Biochemist: The target is a bacterial DUF4123 domain-containing protein, possibly just one domain of it: MRQATEEAPTSALYAILDGARAPNIHRLVLTCGLTQSCLYAGKLPPELVEVAPYLVQLRPGAPATEQLLAAGWGKSWGIFVQSPAHPDALRRHLRRFLKVKDANGKPLVFRYYDPRVLRVYLPTCTDDELDFLFGPIEQFFAESEDGGSMLAYARRPEEAPLDAPPLTVLPTPLM

The starting design is a 73-residue minibinder: PMSKEEFAEKFYEIRMKELDYVLNDEDDDEEDLEVLESLEELKKMGITTEETMDPKADFEFNEVYEKYLKSQQ

Here is the predicted structure of the unmutated complex.
């Protein structure tokens, strides 16, 4: 079972890339050589396959990762997440939020993988909403509005003062 | 042509139908036909699939509505 190999789980970096942002994103995801999966399920017509959001496991320093970052930076192609979860578990978590309900129970499309949406939404979340959204995710990352930096979003540490903000936002380099 | 409010309701219904389809792991054949009908409906409204799936539509809805109006001229 999980004996001496139950050491601290290795956290990995993922991109969630929105195929709808540009016509070449789907092709780049399929051909880049990085492990990837579609967040949509079922037998998709080509029109939906080409515009789907894709979960891509990044390899820091690899040419494929650098090529994706260079191609998409500043164009709102997607967001990034850091998580120690198995990719299948992360995918299941990420799919739970594609459709959400408002305060009145009405269904909404939630495009959290759009950096413009994520930057607006995360700062408005309650502690319970952040716990639910983060789940196995340690950090969310989104490019800044002007594309000049990357914003890292993380939960407040457990030992933080009670009046500390529930969400930490810091500029950070990617990788 | 539809009013802005009527268009918004129709646009929402189409997006929810597409989202329900792509989140469902069962019974692909029937849902493929409904999705194809939704795609044809968008074409008649002058709206592409990219626009329904592009997050920009949530923030720039007035531009999407204006495109619909032009497609109806």
């Amino acid at each position: 079972m999980r004996q001496a190999t139950e050491e601290a789980p290795t956290s990995a970096l993922y991109a969630i890339l929105d195929g709808a942002r540009a016509p070449n994103i789907h092709r780049l995801v399929l051909t880049c050589g990085l492990t990837q999966s579609c967040l949509y399920a079922g037998k998709l017509p080509p029109e939906l396959v080409e515009v789907a959001p894709y979960l891509v496991q990044l390899r820091p320093g690899a040419p494929a990762t650098e090529q994706l970052l260079a191609a998409g930076w500043g164009k709102s192609w997607g967001i990034f997440v850091q998580s120690p979860a198995h990719p299948d578990a992360l995918r299941r978590h990420l799919r739970r939020f594609l459709k959400v309900k408002d305060a009145n129970g009405k269904p909404l499309v939630f495009r959290y993988y759009d950096p413009r949406v994520l930057r607006v939404y995360l700062p408005t979340c309650t502690d319970d909403e952040l716990d639910f959204l983060f789940g196995p995710i340690e950090q969310f990352f989104a490019e800044s509005e002007d594309g000049g930096s990357m914003l890292a979003y993380a939960r407040r540490p457990e030992e933080a003062p009670l009046d500390a903000p529930p969400l930490t936002v810091l500029p950070t380099p990617l990788m | 042509p539809m009013s802005k409010e009527e268009f918004a309701e129709k646009f929402y219904e189409i997006r929810m139908k597409e989202l329900d389809y792509v989140l469902n792991d069962e019974d692909d054949d029937e849902e493929d036909l409904e999705v194809l009908e939704s795609l044809e409906e968008l074409k008649k409204m002058g709206i592409t699939t990219e626009e329904t799936m592009d997050p920009k539509a949530d923030f720039e809805f007035n531009e999407v509505y204006e495109k619909y109006l032009k497609s109806q001229q």

How does it sit?

Structural biologist: Its first helix lays Tyr12, Met16 and Leu19 against the target's strands, while Tyr21 and Val22 reach the region around target Leu44. Binder Asp20 and Asp25 form salt bridges with target Lys99 and Arg95, and the later helices add further contacts. All structures and binding effects here are computed predictions, not experimental measurements.

Biochemist: Binder Glu18 has no steady target contact. Do the predictions make Glu18Leu worth pursuing?

Structural biologist: Yes, it is predicted to bind better and becomes the running best. Leucine meets target Leu48, probably extending a hydrophobic patch that suits glutamate poorly. Binder Val22 and Thr49 also gain hydrogen bonds to the target.

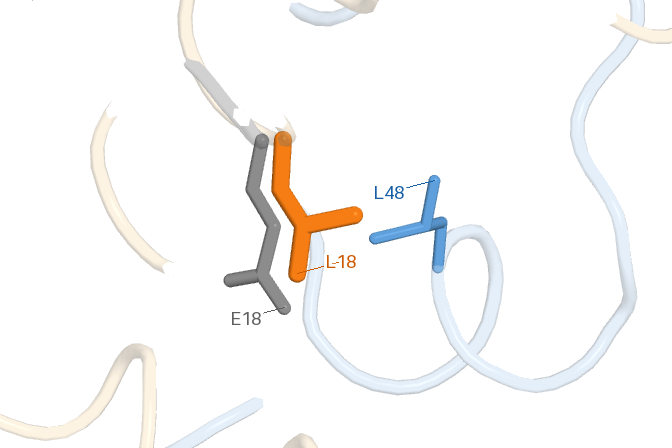
Glu18Leu beside target Leu48, with the old side chain gray, the new one orange and target residues blue. Throughout, dashed lines are the polar contacts of just the one model drawn; the description keeps to bonds found in a majority of the models.

Biochemist: Binder Asp29 only grazes target Lys43. Is Asp29Pro predicted to be stronger or weaker than the running best?

Structural biologist: Stronger in the model, so it is carried forward too. Proline makes no steady target contact, and some contacts elsewhere disappear, including Leu18's. The interface doesn't explain the gain; proline may stabilize the start of the second helix.

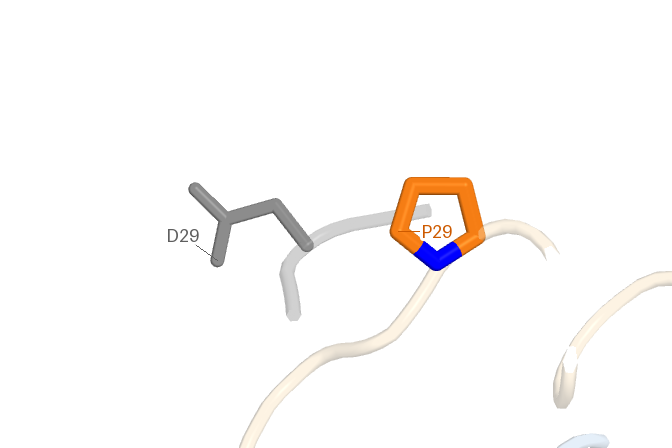
Asp29Pro, with the old binder laid onto the new pose.

Biochemist: Binder Thr49 rests against target Glu47 and Val51. How would Thr49Trp change engagement?

Structural biologist: It weakens predicted engagement. Tryptophan reaches target Tyr40, Leu48 and Val51, but binder Leu19, Val22 and Leu23 lose contacts. Its bulk may disturb the seating of the first helix.

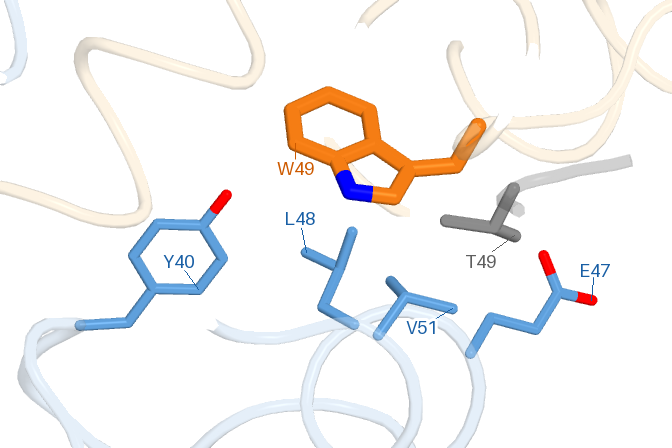
Thr49Trp with target Tyr40, Glu47, Leu48 and Val51.

Biochemist: Binder Tyr21 lies against target Leu48. Is the Tyr21Met variant worth pursuing?

Structural biologist: No, predicted binding is far worse. The binder cannot be placed reliably, so the new contacts are unknown. Perhaps the rigid aromatic ring provides support that flexible methionine cannot.

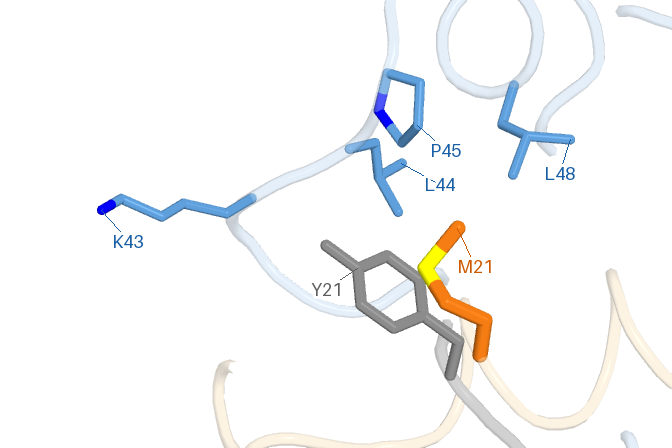
Tyr21Met with target Lys43, Leu44, Pro45 and Leu48.

Biochemist: Binder Met16 spans target Pro107, Leu108 and Val109. Does Met16Phe come out stronger or weaker?

Structural biologist: Weaker, the model predicts. Phenylalanine keeps only Pro107, the binder shifts, and its Tyr12 loses its contacts. The ring probably cannot follow the strand as methionine does.

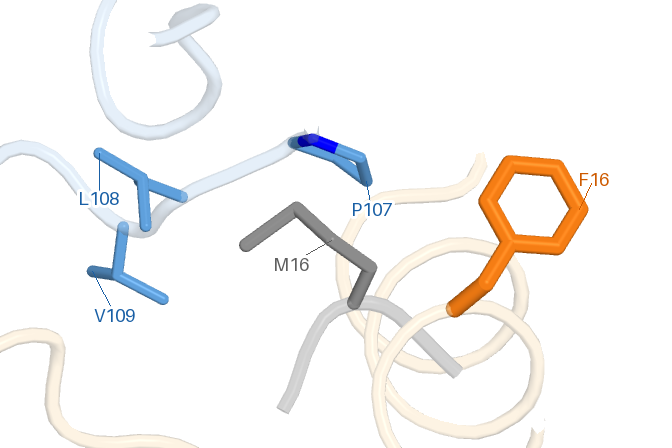
Met16Phe with target Pro107, Leu108 and Val109.

Biochemist: Binder Tyr12 leans on target Lys106 and hydrogen-bonds to the backbone of Pro107. What would Tyr12Gln do to engagement?

Structural biologist: It is expected to weaken it. Glutamine merely brushes Pro107, and binder Thr49 loses target Val51. Losing tyrosine's contacts may contribute, though that need not be the whole explanation.

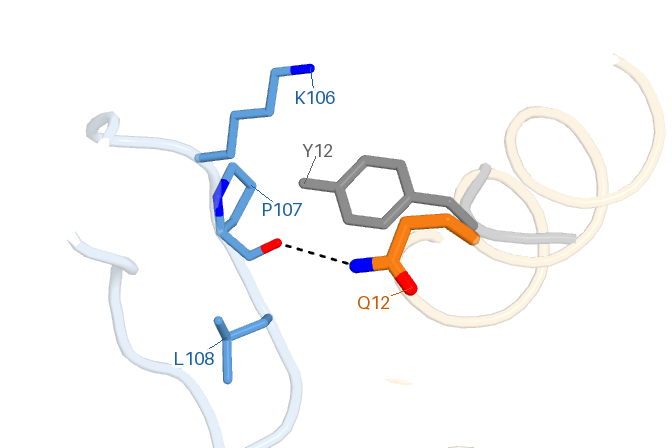
Tyr12Gln with target Lys106, Pro107 and Leu108.

Biochemist: Asn24, in a binder loop, just skims target Ala41. Is Asn24Leu worth pursuing?

Structural biologist: No, it is predicted to bind worse. Leucine makes only glancing contact with target Ala41 and Gly42, so the substitution probably leaves a hydrophobic group exposed where a polar one is more comfortable.

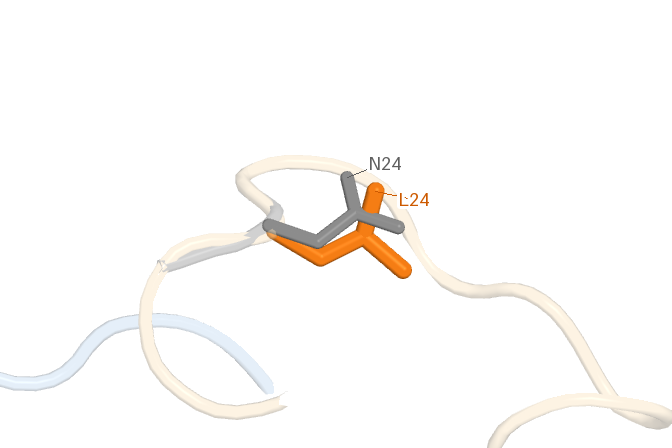
Close-up of the binder's Asn24Leu substitution.

Biochemist: Back at binder Tyr12, against target Lys106 and Pro107, is Tyr12Met stronger or weaker than the running best in the model?

Structural biologist: Its predicted binding is weaker. Methionine finds no steady target contact, and apparently nothing compensates for the lost packing and hydrogen bond in this design.

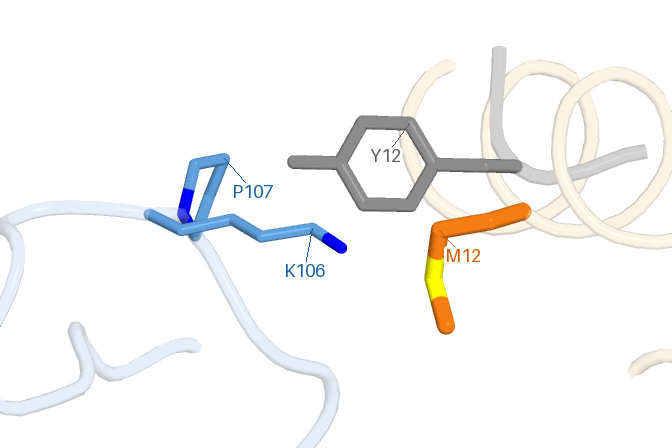
Tyr12Met with target Lys106 and Pro107.

Biochemist: Asp54, in the loop between the binder's third and fourth helices, forms a salt bridge with target Arg21. How would Asp54Gly change engagement?

Structural biologist: It greatly strengthens predicted engagement, and joins Leu18 and Pro29 in the running best. Glycine gives up the salt bridge and only grazes target Ala20 and Arg111. Elsewhere, binder Arg15 and Leu18 regain target Val109 and Leu48, and binder Thr49 hydrogen-bonds to the backbone of target Glu47. Removing the side chain may relieve crowding or permit a turn that seats the binder better.

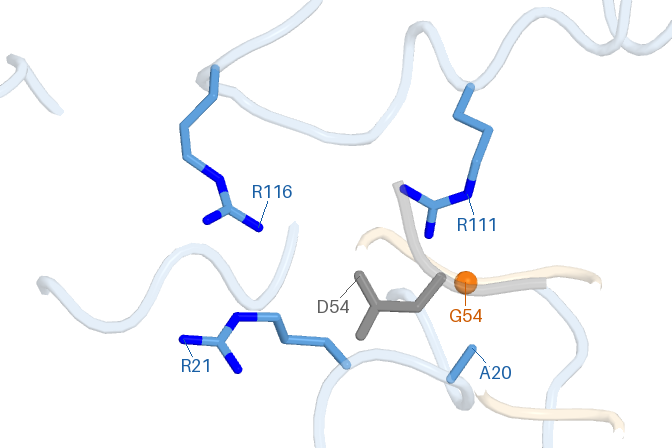
Asp54Gly with target Ala20, Arg21, Arg111 and Arg116.

Biochemist: With that glycine so lightly against target Ala20 and Arg111, is Gly54Asn worth pursuing?

Structural biologist: No, computed binding is far worse. Asparagine only brushes Arg111. It resembles aspartate in size but is neutral, so glycine's advantage probably lies in smallness or backbone freedom more than in removing a charge.

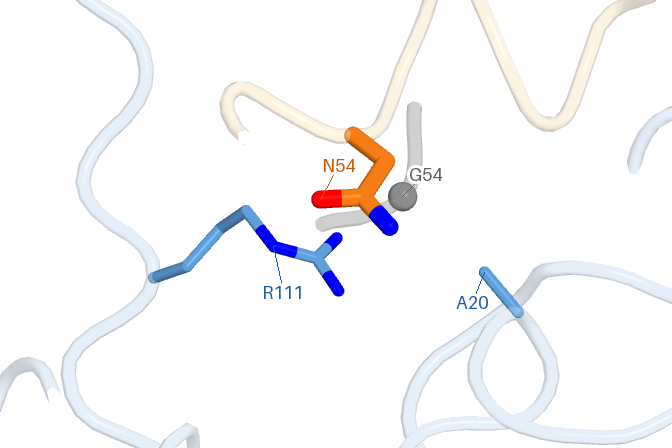
Gly54Asn with target Ala20 and Arg111.

Biochemist: Binder Met16 still covers target Pro107, Leu108 and Val109. Is Met16Asn expected to be stronger or weaker?

Structural biologist: Weaker, by prediction. Asparagine scarcely reaches Pro107, binder Leu19 loses target Leu98, and binder Arg15 sits near the similarly charged target Arg111. Taken with phenylalanine, this suggests the site needs a side chain that is both hydrophobic and flexible.

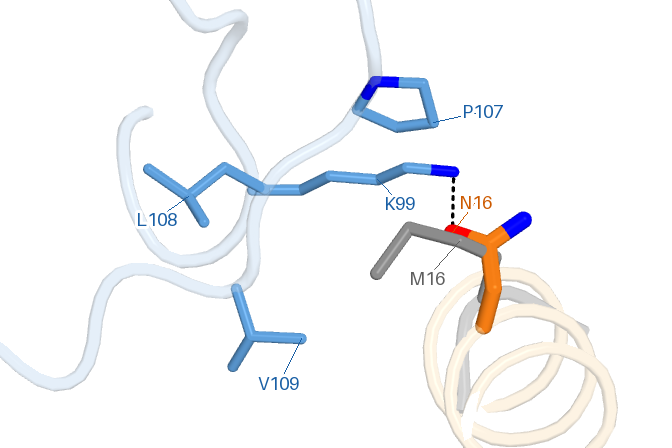
Met16Asn with target Lys99, Pro107, Leu108 and Val109.

Biochemist: Binder Thr49 now touches target Glu47 and Val51 and hydrogen-bonds to the Glu47 backbone. How would Thr49Gly affect engagement?

Structural biologist: Modelled engagement weakens. Glycine loses the hydrogen bond and most of the contact with both residues. Since tryptophan also fares worse, a small side chain with a hydroxyl seems a good fit.

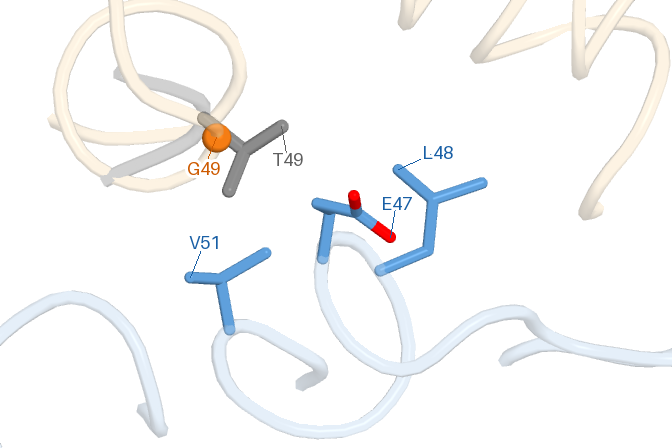
Thr49Gly with target Glu47, Leu48 and Val51.

Biochemist: Binder Val22 nestles against target Tyr40 and Leu44, while its backbone hydrogen-bonds to target Ala41 and Arg95. Is Val22Ile worth pursuing?

Structural biologist: Not for binding, which is predicted to stay about the same, so valine remains. Isoleucine loses Leu44 but keeps Tyr40 and the backbone hydrogen bonds, which may matter more than an extra carbon.

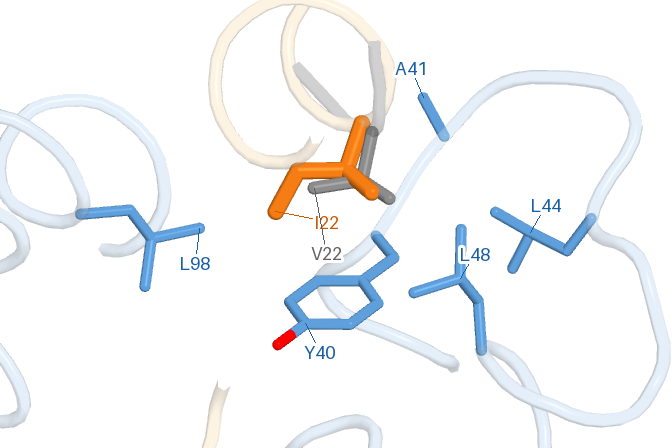
Val22Ile with target Tyr40, Ala41, Leu44, Leu48 and Leu98.

Biochemist: Binder Leu23 contacts target Leu98 and Lys99, and its backbone hydrogen-bonds to target Arg95. Is Leu23Trp predicted to be stronger or weaker?

Structural biologist: Neither, it is modelled as about on par, and leucine stays. Tryptophan retains those contacts and adds a hydrogen bond to the Arg95 backbone, while binder Met16 trades target Val109 for Lys99. There seems to be room for the ring, with no net benefit.

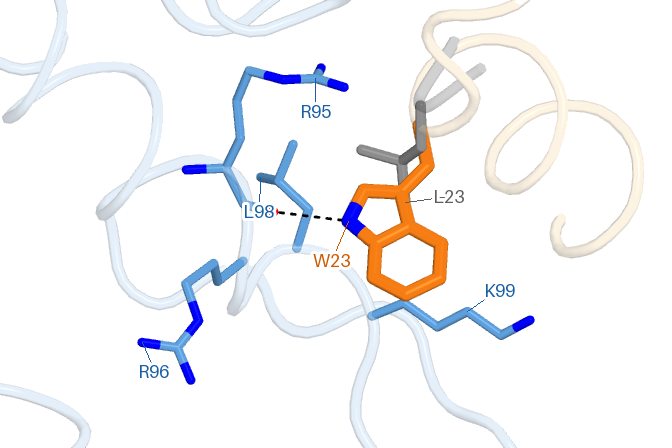
Leu23Trp with target Arg95, Arg96, Leu98 and Lys99.

Biochemist: Binder Tyr12 now rests on both target Lys106 and Pro107, keeping its hydrogen bond. How would Tyr12Ile change engagement?

Structural biologist: It leaves predicted engagement about unchanged, and tyrosine is retained. Isoleucine has no steady target contact, so contacts don't explain why it is tolerated when glutamine and methionine are not. Those variants lack Gly54, so the surrounding design could matter as well as the side chain.

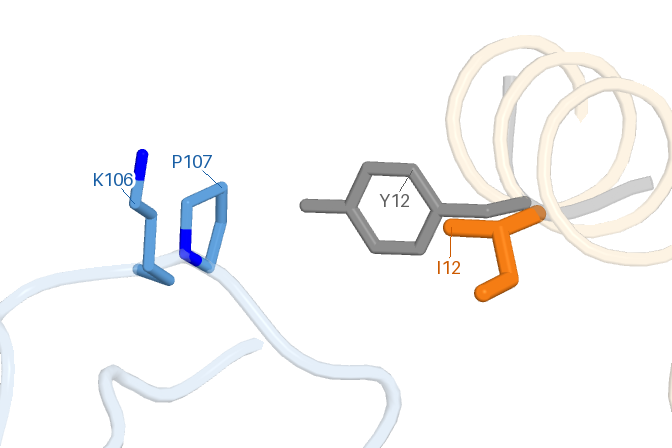
Tyr12Ile with target Lys106 and Pro107.

Biochemist: Binder Met53 touches target Val51, and its backbone hydrogen-bonds to target Arg111. Is Met53Trp worth pursuing?

Structural biologist: No, it is predicted to bind far worse. Tryptophan keeps those interactions, although binder Pro55 loses target Arg111. That hardly explains so large a drop; the ring may crowd the neighboring loop.

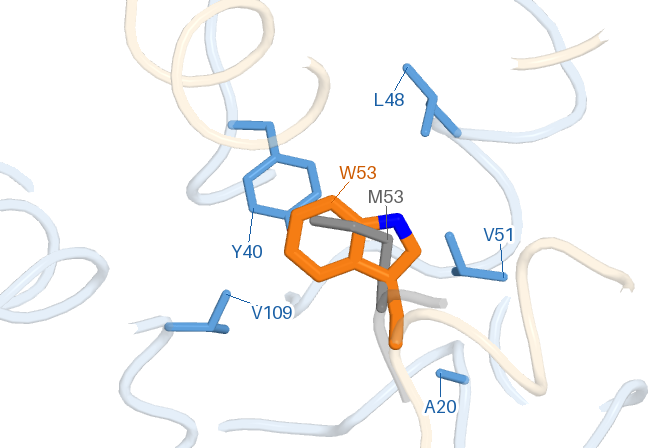
Met53Trp with target Ala20, Tyr40, Leu48, Val51 and Val109.

Biochemist: Which design is best overall?

Structural biologist: The variant combining Glu18Leu, Asp29Pro and Asp54Gly, predicted to bind far better than the start: PMSKEEFAEKFYEIRMKLLDYVLNDEDDPEEDLEVLESLEELKKMGITTEETMGPKADFEFNEVYEKYLKSQQ

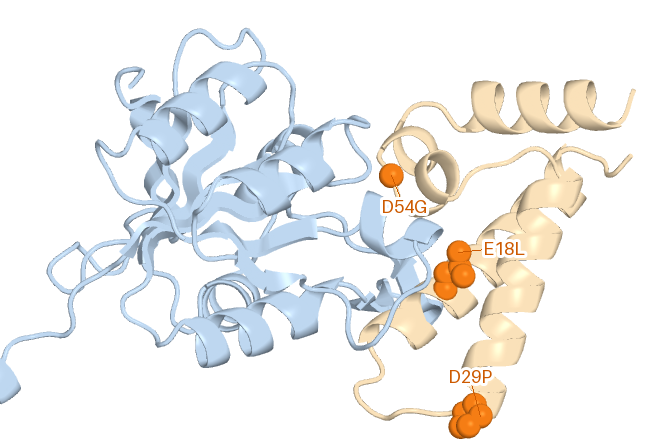
The whole final complex, with the target pale blue, the binder pale orange and the side chains that differ from the start as orange spheres.

Biochemist: So what does this target want from a binder?

Structural biologist: The predictions favor a largely hydrophobic first helix, with flexible methionine at 16 along the target's Pro107 to Val109 strand, and leucine at 18 and tyrosine at 21 against target Leu48. Binder position 22 accepts valine or isoleucine, and 23 leucine or tryptophan, with their backbone hydrogen bonds intact. Position 12 takes tyrosine or, at least alongside Gly54, isoleucine. The salt bridges from binder Asp20 and Asp25 persist, though no variant tests them.

Further along the binder, the predictions favor proline at 29, threonine at 49, methionine at 53 and especially glycine at 54, even at the cost of a salt bridge. They disfavor bulky aromatics at 16, 49 and 53, asparagine at 16 or 54, glycine at 49, leucine at 24, methionine at 21, and glutamine or methionine at 12.